# Fitting a nanobody to acylphosphatase

The surface this nanobody covers on acylphosphatase consists of two loops, one face of a helix and a little of a strand.

Target sequence: MKRKRLTIHGRVQGVGFRAAAKQKADYLGICGWVKNQPDGTVLMEAEGEETVLNTFVDEISKGPTPFSSIRHIDQEDREDSKQHNKFKVIH

Starting nanobody: QVQLQESGGGLVQAGGSLRLSCAASGRTISLDGMGWFRQAPGKEREFVAAIELAGGTPNYADSVKGRFTISRDNAKNTVYLQMNSLKPEDTAVYYCAALILIPSDTTVIYWGQGTQVTVSS

Co-folded model of the target and the binder:
Amino acid sequence: MKRKRLTIHGRVQGVGFRAAAKQKADYLGICGWVKNQPDGTVLMEAEGEETVLNTFVDEISKGPTPFSSIRHIDQEDREDSKQHNKFKVIH
Amino acid sequence: QVQLQESGGGLVQAGGSLRLSCAASGRTISLDGMGWFRQAPGKEREFVAAIELAGGTPNYADSVKGRFTISRDNAKNTVYLQMNSLKPEDTAVYYCAALILIPSDTTVIYWGQGTQVTVSS
């Protein structure tokens, strides 16, 4: 199990990003959450098996919807023992 | 599957206003978002505005912020683009687009046929 925190910059709010991220996370078995930030970024925490988590991050990096455009993603490995049991969109 | 019907384009003087409409019809697949792109002659299609149909703050291209407003009428499966303070550089074919998330982890976009907006100086 690996856990990452992602701060996602670009055209990422109001473009279906959070719903698409949840759909992909549910499909891959990734747990965590995603939310819009007041500064226009999307913040996400994703937890899963390392190979699957890397696949998930790669798919997000390509832009999870055709409306979205990713400029930059800040990634941070998290090593605390927090465990998520699903992937949630935080509104 | 999903069909998009655009309306409201036309010729307008600089400083004027137009309201574009886009009605979605078709299968029972729920739409996740709708938006507008535009393409001027000799240029790439560019993003204008988008709105998530579940709610939230719309997104706008910098070139149209403060002048354009996207809104939705979920009962009619319709989105609108109110275009105020129009400039000659807003002249383009405006395309409606609809976003659908497919259960197979696929994101699909549908395009309308486009409506011409011409802003004369």

Nothing here is measured in an experiment; structures and binding effects alike are computed predictions. Numbering runs sequentially along each chain, without an antibody scheme.

The target's loops contribute Gln13 to Gly16 and Thr65 to Phe67, its helix Ala19, Ala20 and Gln23, and its strand Arg11. Each step swaps nanobody residues in the working design, the best version so far.

## Step 1: T107L

Q: Thr107 in CDR3 hydrogen-bonds to the target's Pro64 backbone and rests against Thr65 and Pro66. How does T107L change affinity?

A: It is predicted to fall sharply, so the starting design stays. Leu107 meets target Ala20 instead, and binder Asp105 loses its salt bridge to target Lys24. Losing these polar links may explain the drop.

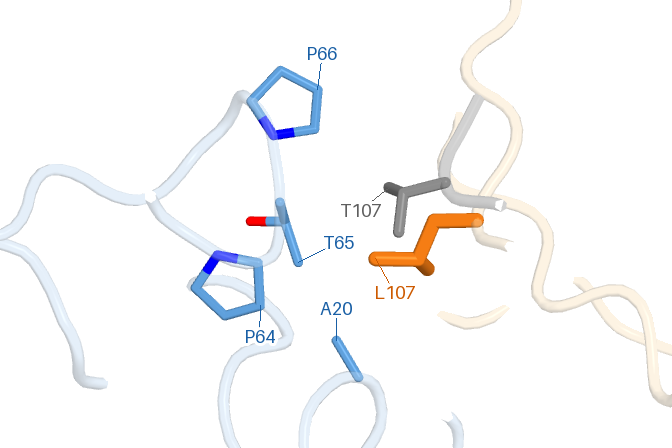
T107L with target Ala20 and Pro64 to Pro66, showing the old side chain in gray, the new in orange and target residues in blue. Here and below, any dashes link polar atoms that lie close in one sampled model; the discussion ignores those that don't recur across predictions.

## Step 2: G33V + T107L

Q: Gly33 in CDR1 grazes target Phe67, while Thr107 holds the target's Pro64 to Pro66. Is G33V + T107L a poorer binder than the working design?

A: No, it is predicted to be better, and both swaps are kept. Val33 meets target Val15 and Phe67, and Leu107 meets Ala20, although binder Glu52 loses its hydrogen bonds to the target's backbone. Since T107L alone hurts, valine appears responsible, probably by filling a hydrophobic gap.

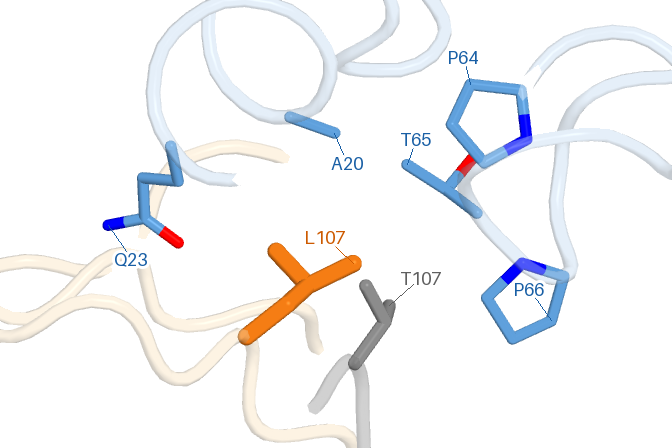
T107L with target Ala20, Gln23 and Pro64 to Pro66.

## Step 3: T106W

Q: Thr106 in CDR3 brushes target Gln23. Where does T106W land relative to the working design?

A: Far below it in predicted binding, and it is dropped. No reliable bound arrangement emerges; tryptophan may be too bulky here.

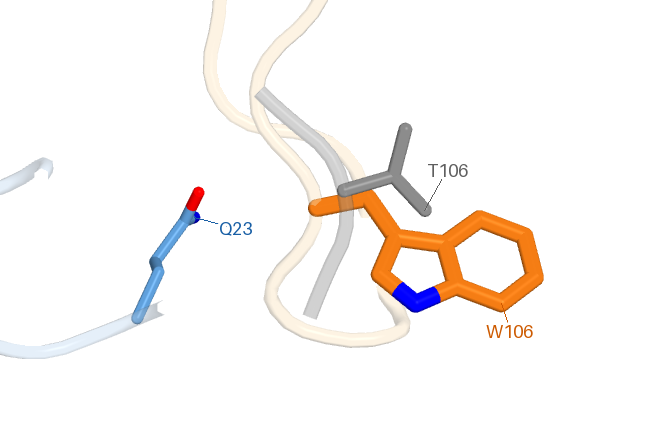
T106W overlaid on the earlier pose, beside target Gln23.

## Step 4: L101F

Q: Leu101 in CDR3 now has no consistent target contact. What happens to binding with L101F?

A: Little change is predicted, so leucine stays. Phe101 reaches target Ala19 and Ala20, but binder Phe37 loses target Pro66; gains and losses may cancel.

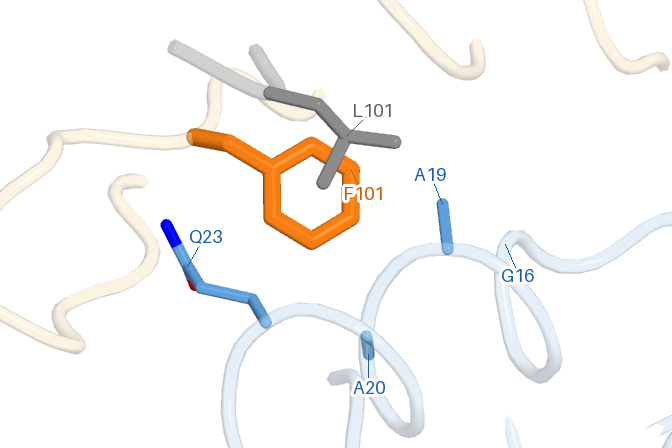
L101F with target Gly16, Ala19, Ala20 and Gln23.

## Step 5: D32H + D105L

Q: Asp32 in CDR1 skims target Gly16, and Asp105 in CDR3 skims target Gln23. How does D32H + D105L change affinity?

A: Predicted affinity is about level, and neither swap is kept. His32 lies against target Ala19 and Leu105 against Gln23, so added helix contact need not bring a gain.

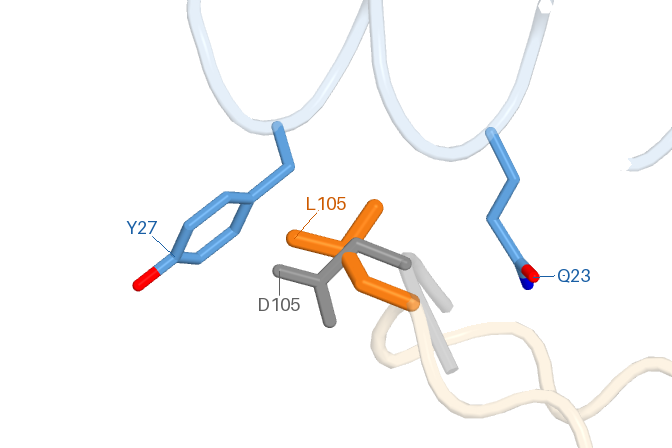
D105L with target Gln23 and Tyr27.

## Step 6: L53W

Q: Leu53 in CDR2 makes no lasting target contact. Is L53W a poorer binder?

A: No, it is modelled as a better one and becomes the working design. Trp53 makes no lasting contact either, so the contacts leave this gain unexplained.

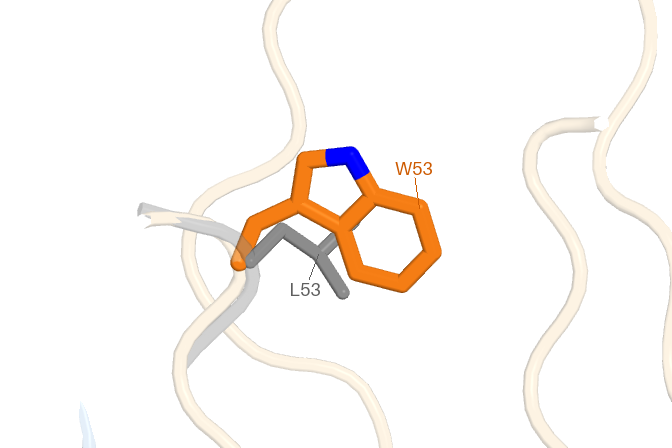
L53W, with no target residue near enough to draw.

## Step 7: G35K + I109D

Q: Gly35 in CDR1 just reaches target Phe67, and Ile109 in CDR3 rests on target Pro66 and Phe67. Where does G35K + I109D land?

A: Far below the working design in the prediction, so it is discarded. The complex cannot be placed reliably, plausibly because charges suit this nonpolar patch poorly.

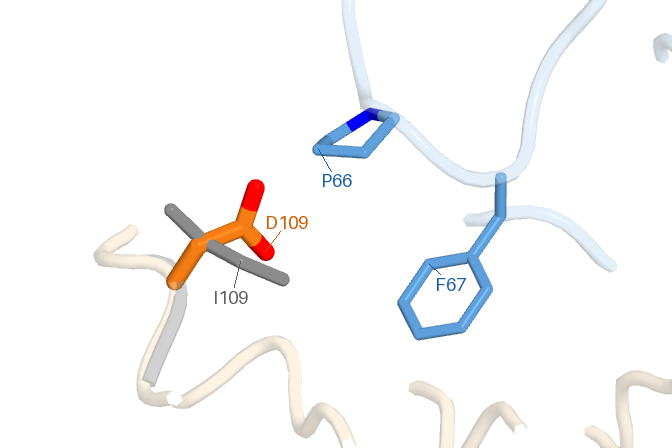
I109D overlaid on the earlier pose, with target Pro66 and Phe67.

## Step 8: L99A + L107F

Q: Leu99 in CDR3 touches target Thr65 and Phe67. Leu107 touches target Ala19 and Ala20, and its backbone hydrogen-bonds to Gln23. What happens with L99A + L107F?

A: Predicted binding gets much weaker, and both leucines stay. Ala99 retains only target Phe67, while Phe107 meets target Gly16, Ala20, Thr65 and Pro66 without the Gln23 bond. Either the smaller side chain or the altered helix contact could be costly.

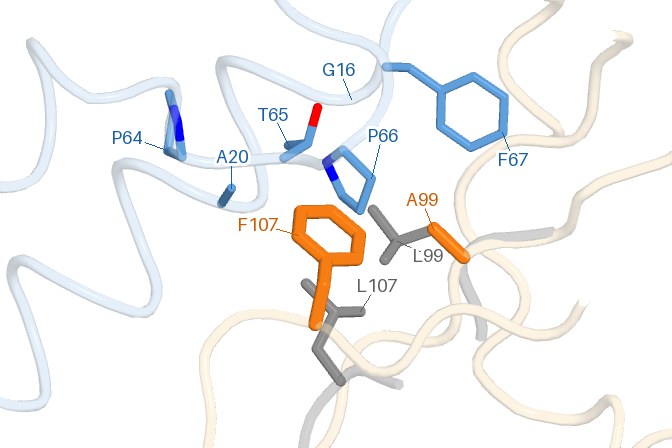
L99A + L107F with target Gly16, Ala20 and Pro64 to Phe67, the old binder overlaid on the new pose.

## Step 9: D32L + L101R

Q: Asp32 grazes target Gly16, and Leu101 has no steady partner. How does D32L + L101R change affinity?

A: It is predicted to rise, and both swaps carry forward. Each new residue only brushes target Ala19, while binder Leu107 gains packing against target Gln23 and binder Leu99 loses Thr65. The benefit may be indirect, and neither swap can claim it alone.

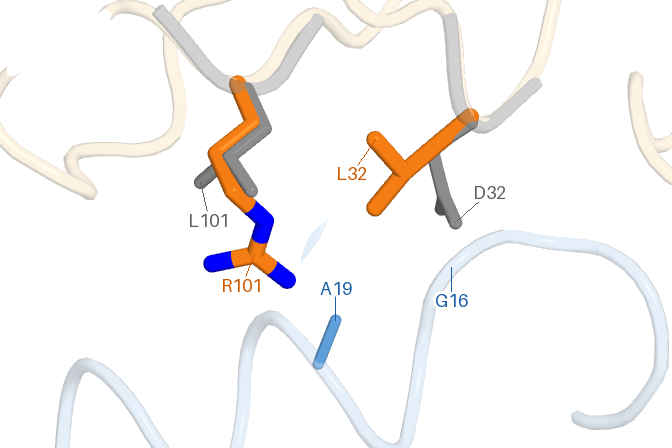
D32L + L101R with target Gly16 and Ala19.

## Step 10: G35L + D105E

Q: Gly35 lightly touches target Phe67, as Asp105 does target Gln23. Is G35L + D105E a poorer binder?

A: Yes, much poorer by prediction, so it is dropped. Glu105 still only grazes Gln23. Leu35 contacts Phe67, but binder Val33 and Phe47 lose that ring, suggesting crowding.

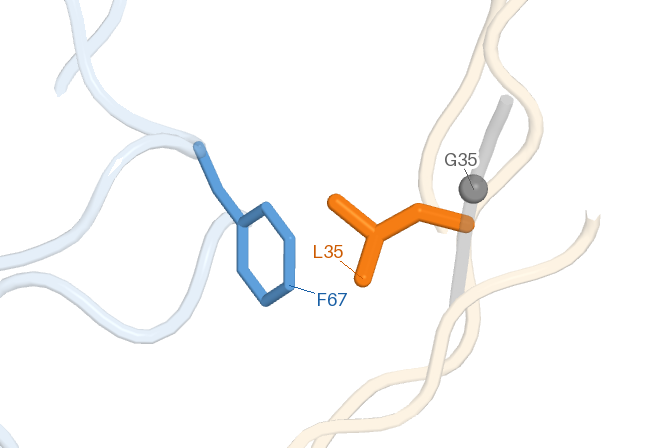
G35L with target Phe67.

## Step 11: E52N + I109V

Q: Glu52 in CDR2 sits against target Gly14, and Ile109 against target Pro66. Where does E52N + I109V land?

A: On par in predicted binding, leaving the working design unchanged. Both contacts persist, so slightly shorter side chains seem sufficient.

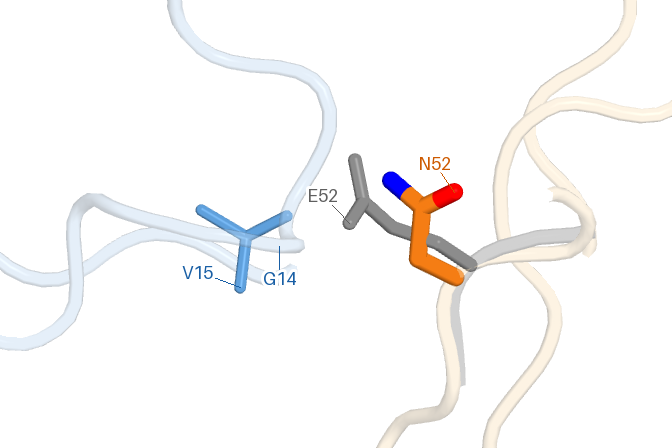
E52N with target Gly14 and Val15.

## Step 12: G35P + I109F

Q: Gly35 skims target Phe67, and Ile109 leans on target Pro66. What happens with G35P + I109F?

A: Computed binding weakens greatly, and the pair is discarded. Both new residues contact target Phe67, with Phe109 also covering Thr65 and Pro66. Binder Phe47 and Ala50 lose Phe67, so added bulk may displace existing packing.

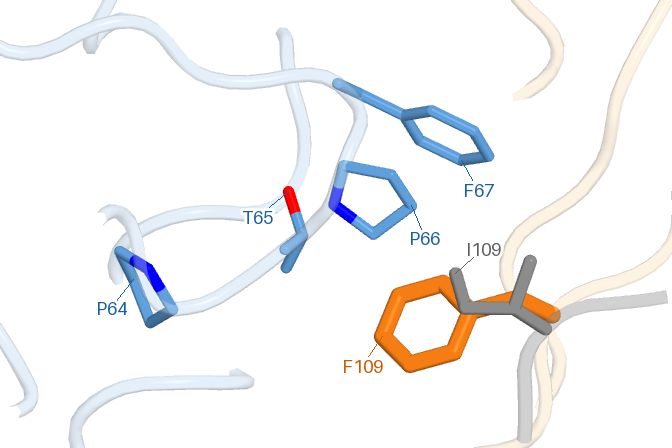
I109F with target Pro64 to Phe67.

## Step 13: T106I

Q: Thr106 has only glancing contact with target Gln23. How does T106I change affinity?

A: It is expected to stay about the same, so threonine remains. Ile106 is equally peripheral and presumably small enough to fit where tryptophan does not.

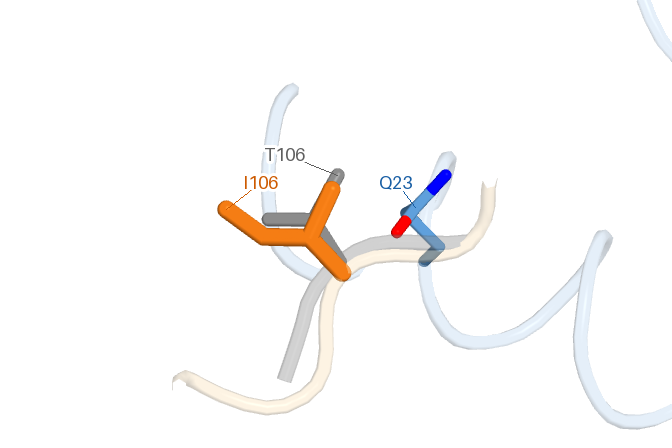
T106I with target Gln23.

## Step 14: A98E + L107K

Q: Ala98 in CDR3 grazes target Phe67, and Leu107 lies along target Ala19, Ala20 and Gln23. Is A98E + L107K a poorer binder?

A: Yes, it is predicted to be far poorer and is set aside. No dependable pose emerges; burying either charge against nonpolar surface could be responsible.

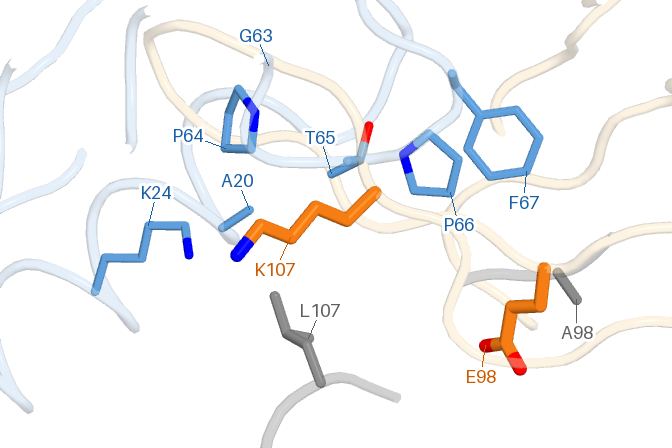
A98E + L107K overlaid on the earlier pose, with target Ala20, Lys24 and Gly63 to Phe67.

## Step 15: V33K + D105N

Q: Val33 bridges target Val15 and Phe67, while Asp105 brushes target Gln23. Where does V33K + D105N land?

A: Far lower in predicted binding, so it is rejected. In an altered pose, Lys33 touches target Phe67 and hydrogen-bonds to the Pro66 backbone, while Asn105 has no steady contact. The new bond probably cannot replace valine's hydrophobic fit.

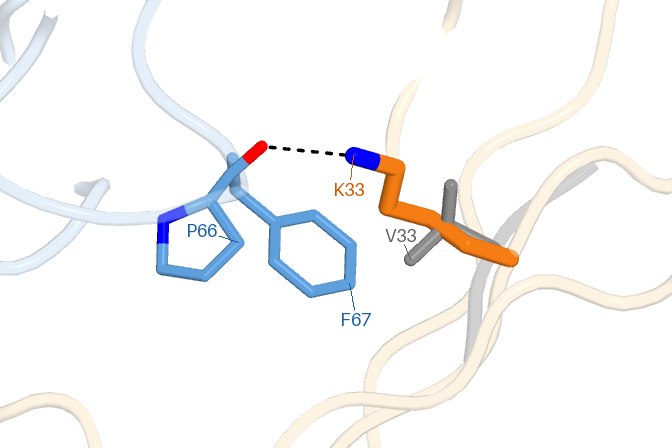
V33K with target Pro66 and Phe67, the old binder overlaid on the new pose.

## Step 16: A97D

Q: Ala97 in CDR3 rests against target Phe67. What happens with A97D?

A: Modelled binding gets much weaker, and alanine stays. Asp97 still touches Phe67, but binder Phe47 no longer does. Stripping water from a carboxylate beside that ring is probably expensive.

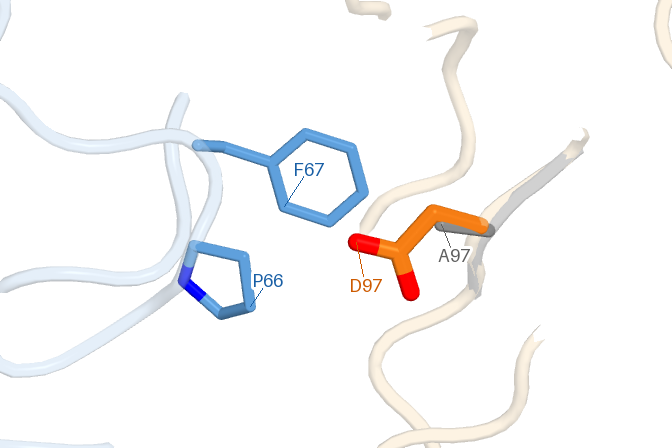
A97D with target Pro66 and Phe67.

## Step 17: E52D + T106S

Q: Glu52 contacts target Gly14, and Thr106 skims target Gln23. How does E52D + T106S change affinity?

A: The prediction is roughly unchanged, and neither swap is kept. Both contacts survive, suggesting these positions tolerate conservative trimming.

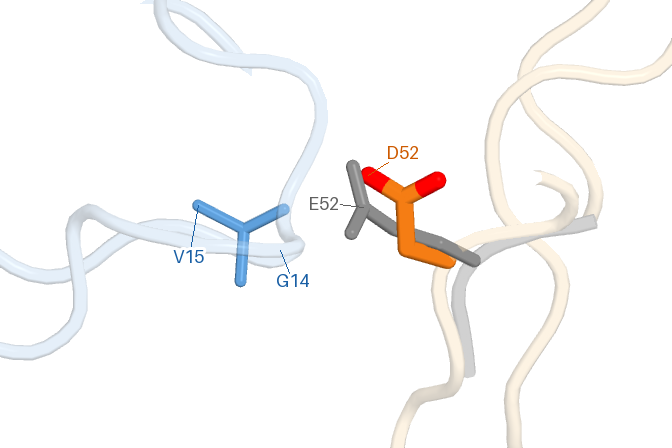
E52D with target Gly14 and Val15.

## Step 18: G35K + A97G

Q: Gly35 grazes target Phe67, and Ala97 sits against it. Is G35K + A97G a poorer binder?

A: Yes, far poorer as computed, and it is dropped. With no trustworthy pose the cause is uncertain, but removing alanine's methyl apparently fails to accommodate lysine.

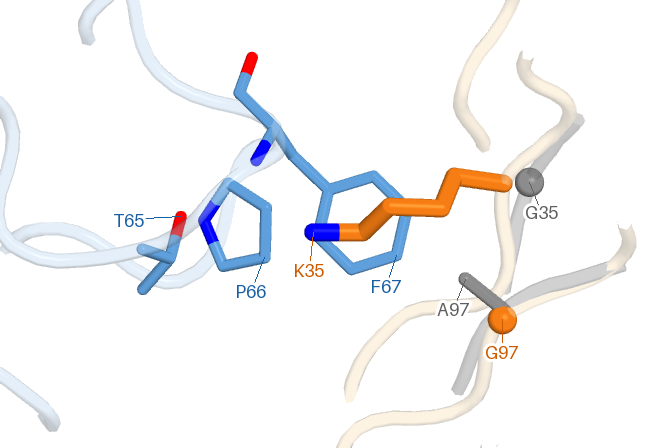
G35K + A97G overlaid on the earlier pose, with target Thr65 to Phe67.

## Step 19: A50P

Q: Ala50 in CDR2 touches target Phe67. Where does A50P land?

A: Below the working design in predicted binding, so alanine stays. Pro50 meets target Val15 instead, and binder Asn59 loses target Arg11 and its hydrogen bond to the Gln13 backbone. Proline may distort the local backbone.

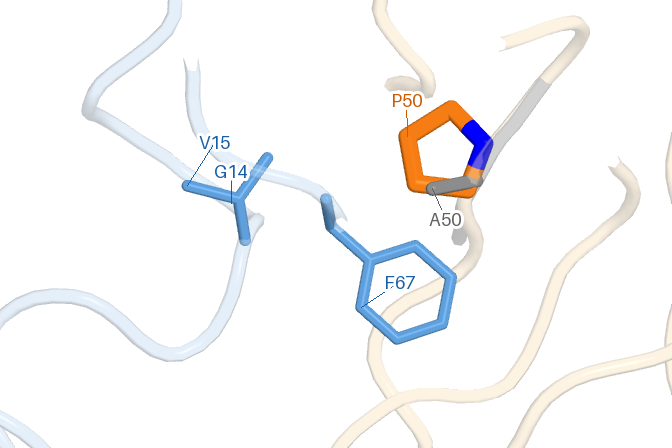
A50P with target Gly14, Val15 and Phe67.

## What this target wants

The best design carries D32L + G33V + L53W + L101R + T107L. It has a confidently modelled interface and is predicted to bind far better than the start.

Final nanobody: QVQLQESGGGLVQAGGSLRLSCAASGRTISLLVMGWFRQAPGKEREFVAAIEWAGGTPNYADSVKGRFTISRDNAKNTVYLQMNSLKPEDTAVYYCAALIRIPSDTLVIYWGQGTQVTVSS

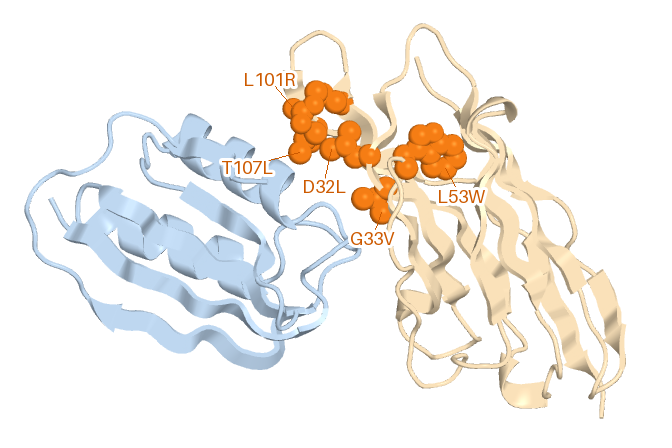
The final complex, with the target pale blue, the binder pale orange and changed side chains as orange spheres.

The predictions favor a nonpolar pocket around target Phe67, built from binder Val33, Phe37, Phe47, Ala50 and Ala97. Beside it, binder Phe37, Ile109 and Trp111 cover target Pro66. Binder Asn59 supplies a hydrogen bond to the target's Gln13 backbone. Binder Leu107 lies along the target helix, though it is favored only in designs that also carry Val33.

On the binder, the predictions favor a compact hydrophobic side chain at 33, glycine at 35, alanine at 50 and 97, and a branched aliphatic residue at 109. Trp53 and the Leu32 and Arg101 pair help without clear contact explanations, while positions 52 and 106 accept modest changes.

They disfavor charges around target Phe67, proline at binder position 50 and tryptophan at 106. Every replacement of binder Gly35 also fares badly, although each comes with a second swap. Preserving the pocket appears to matter more than adding contacts.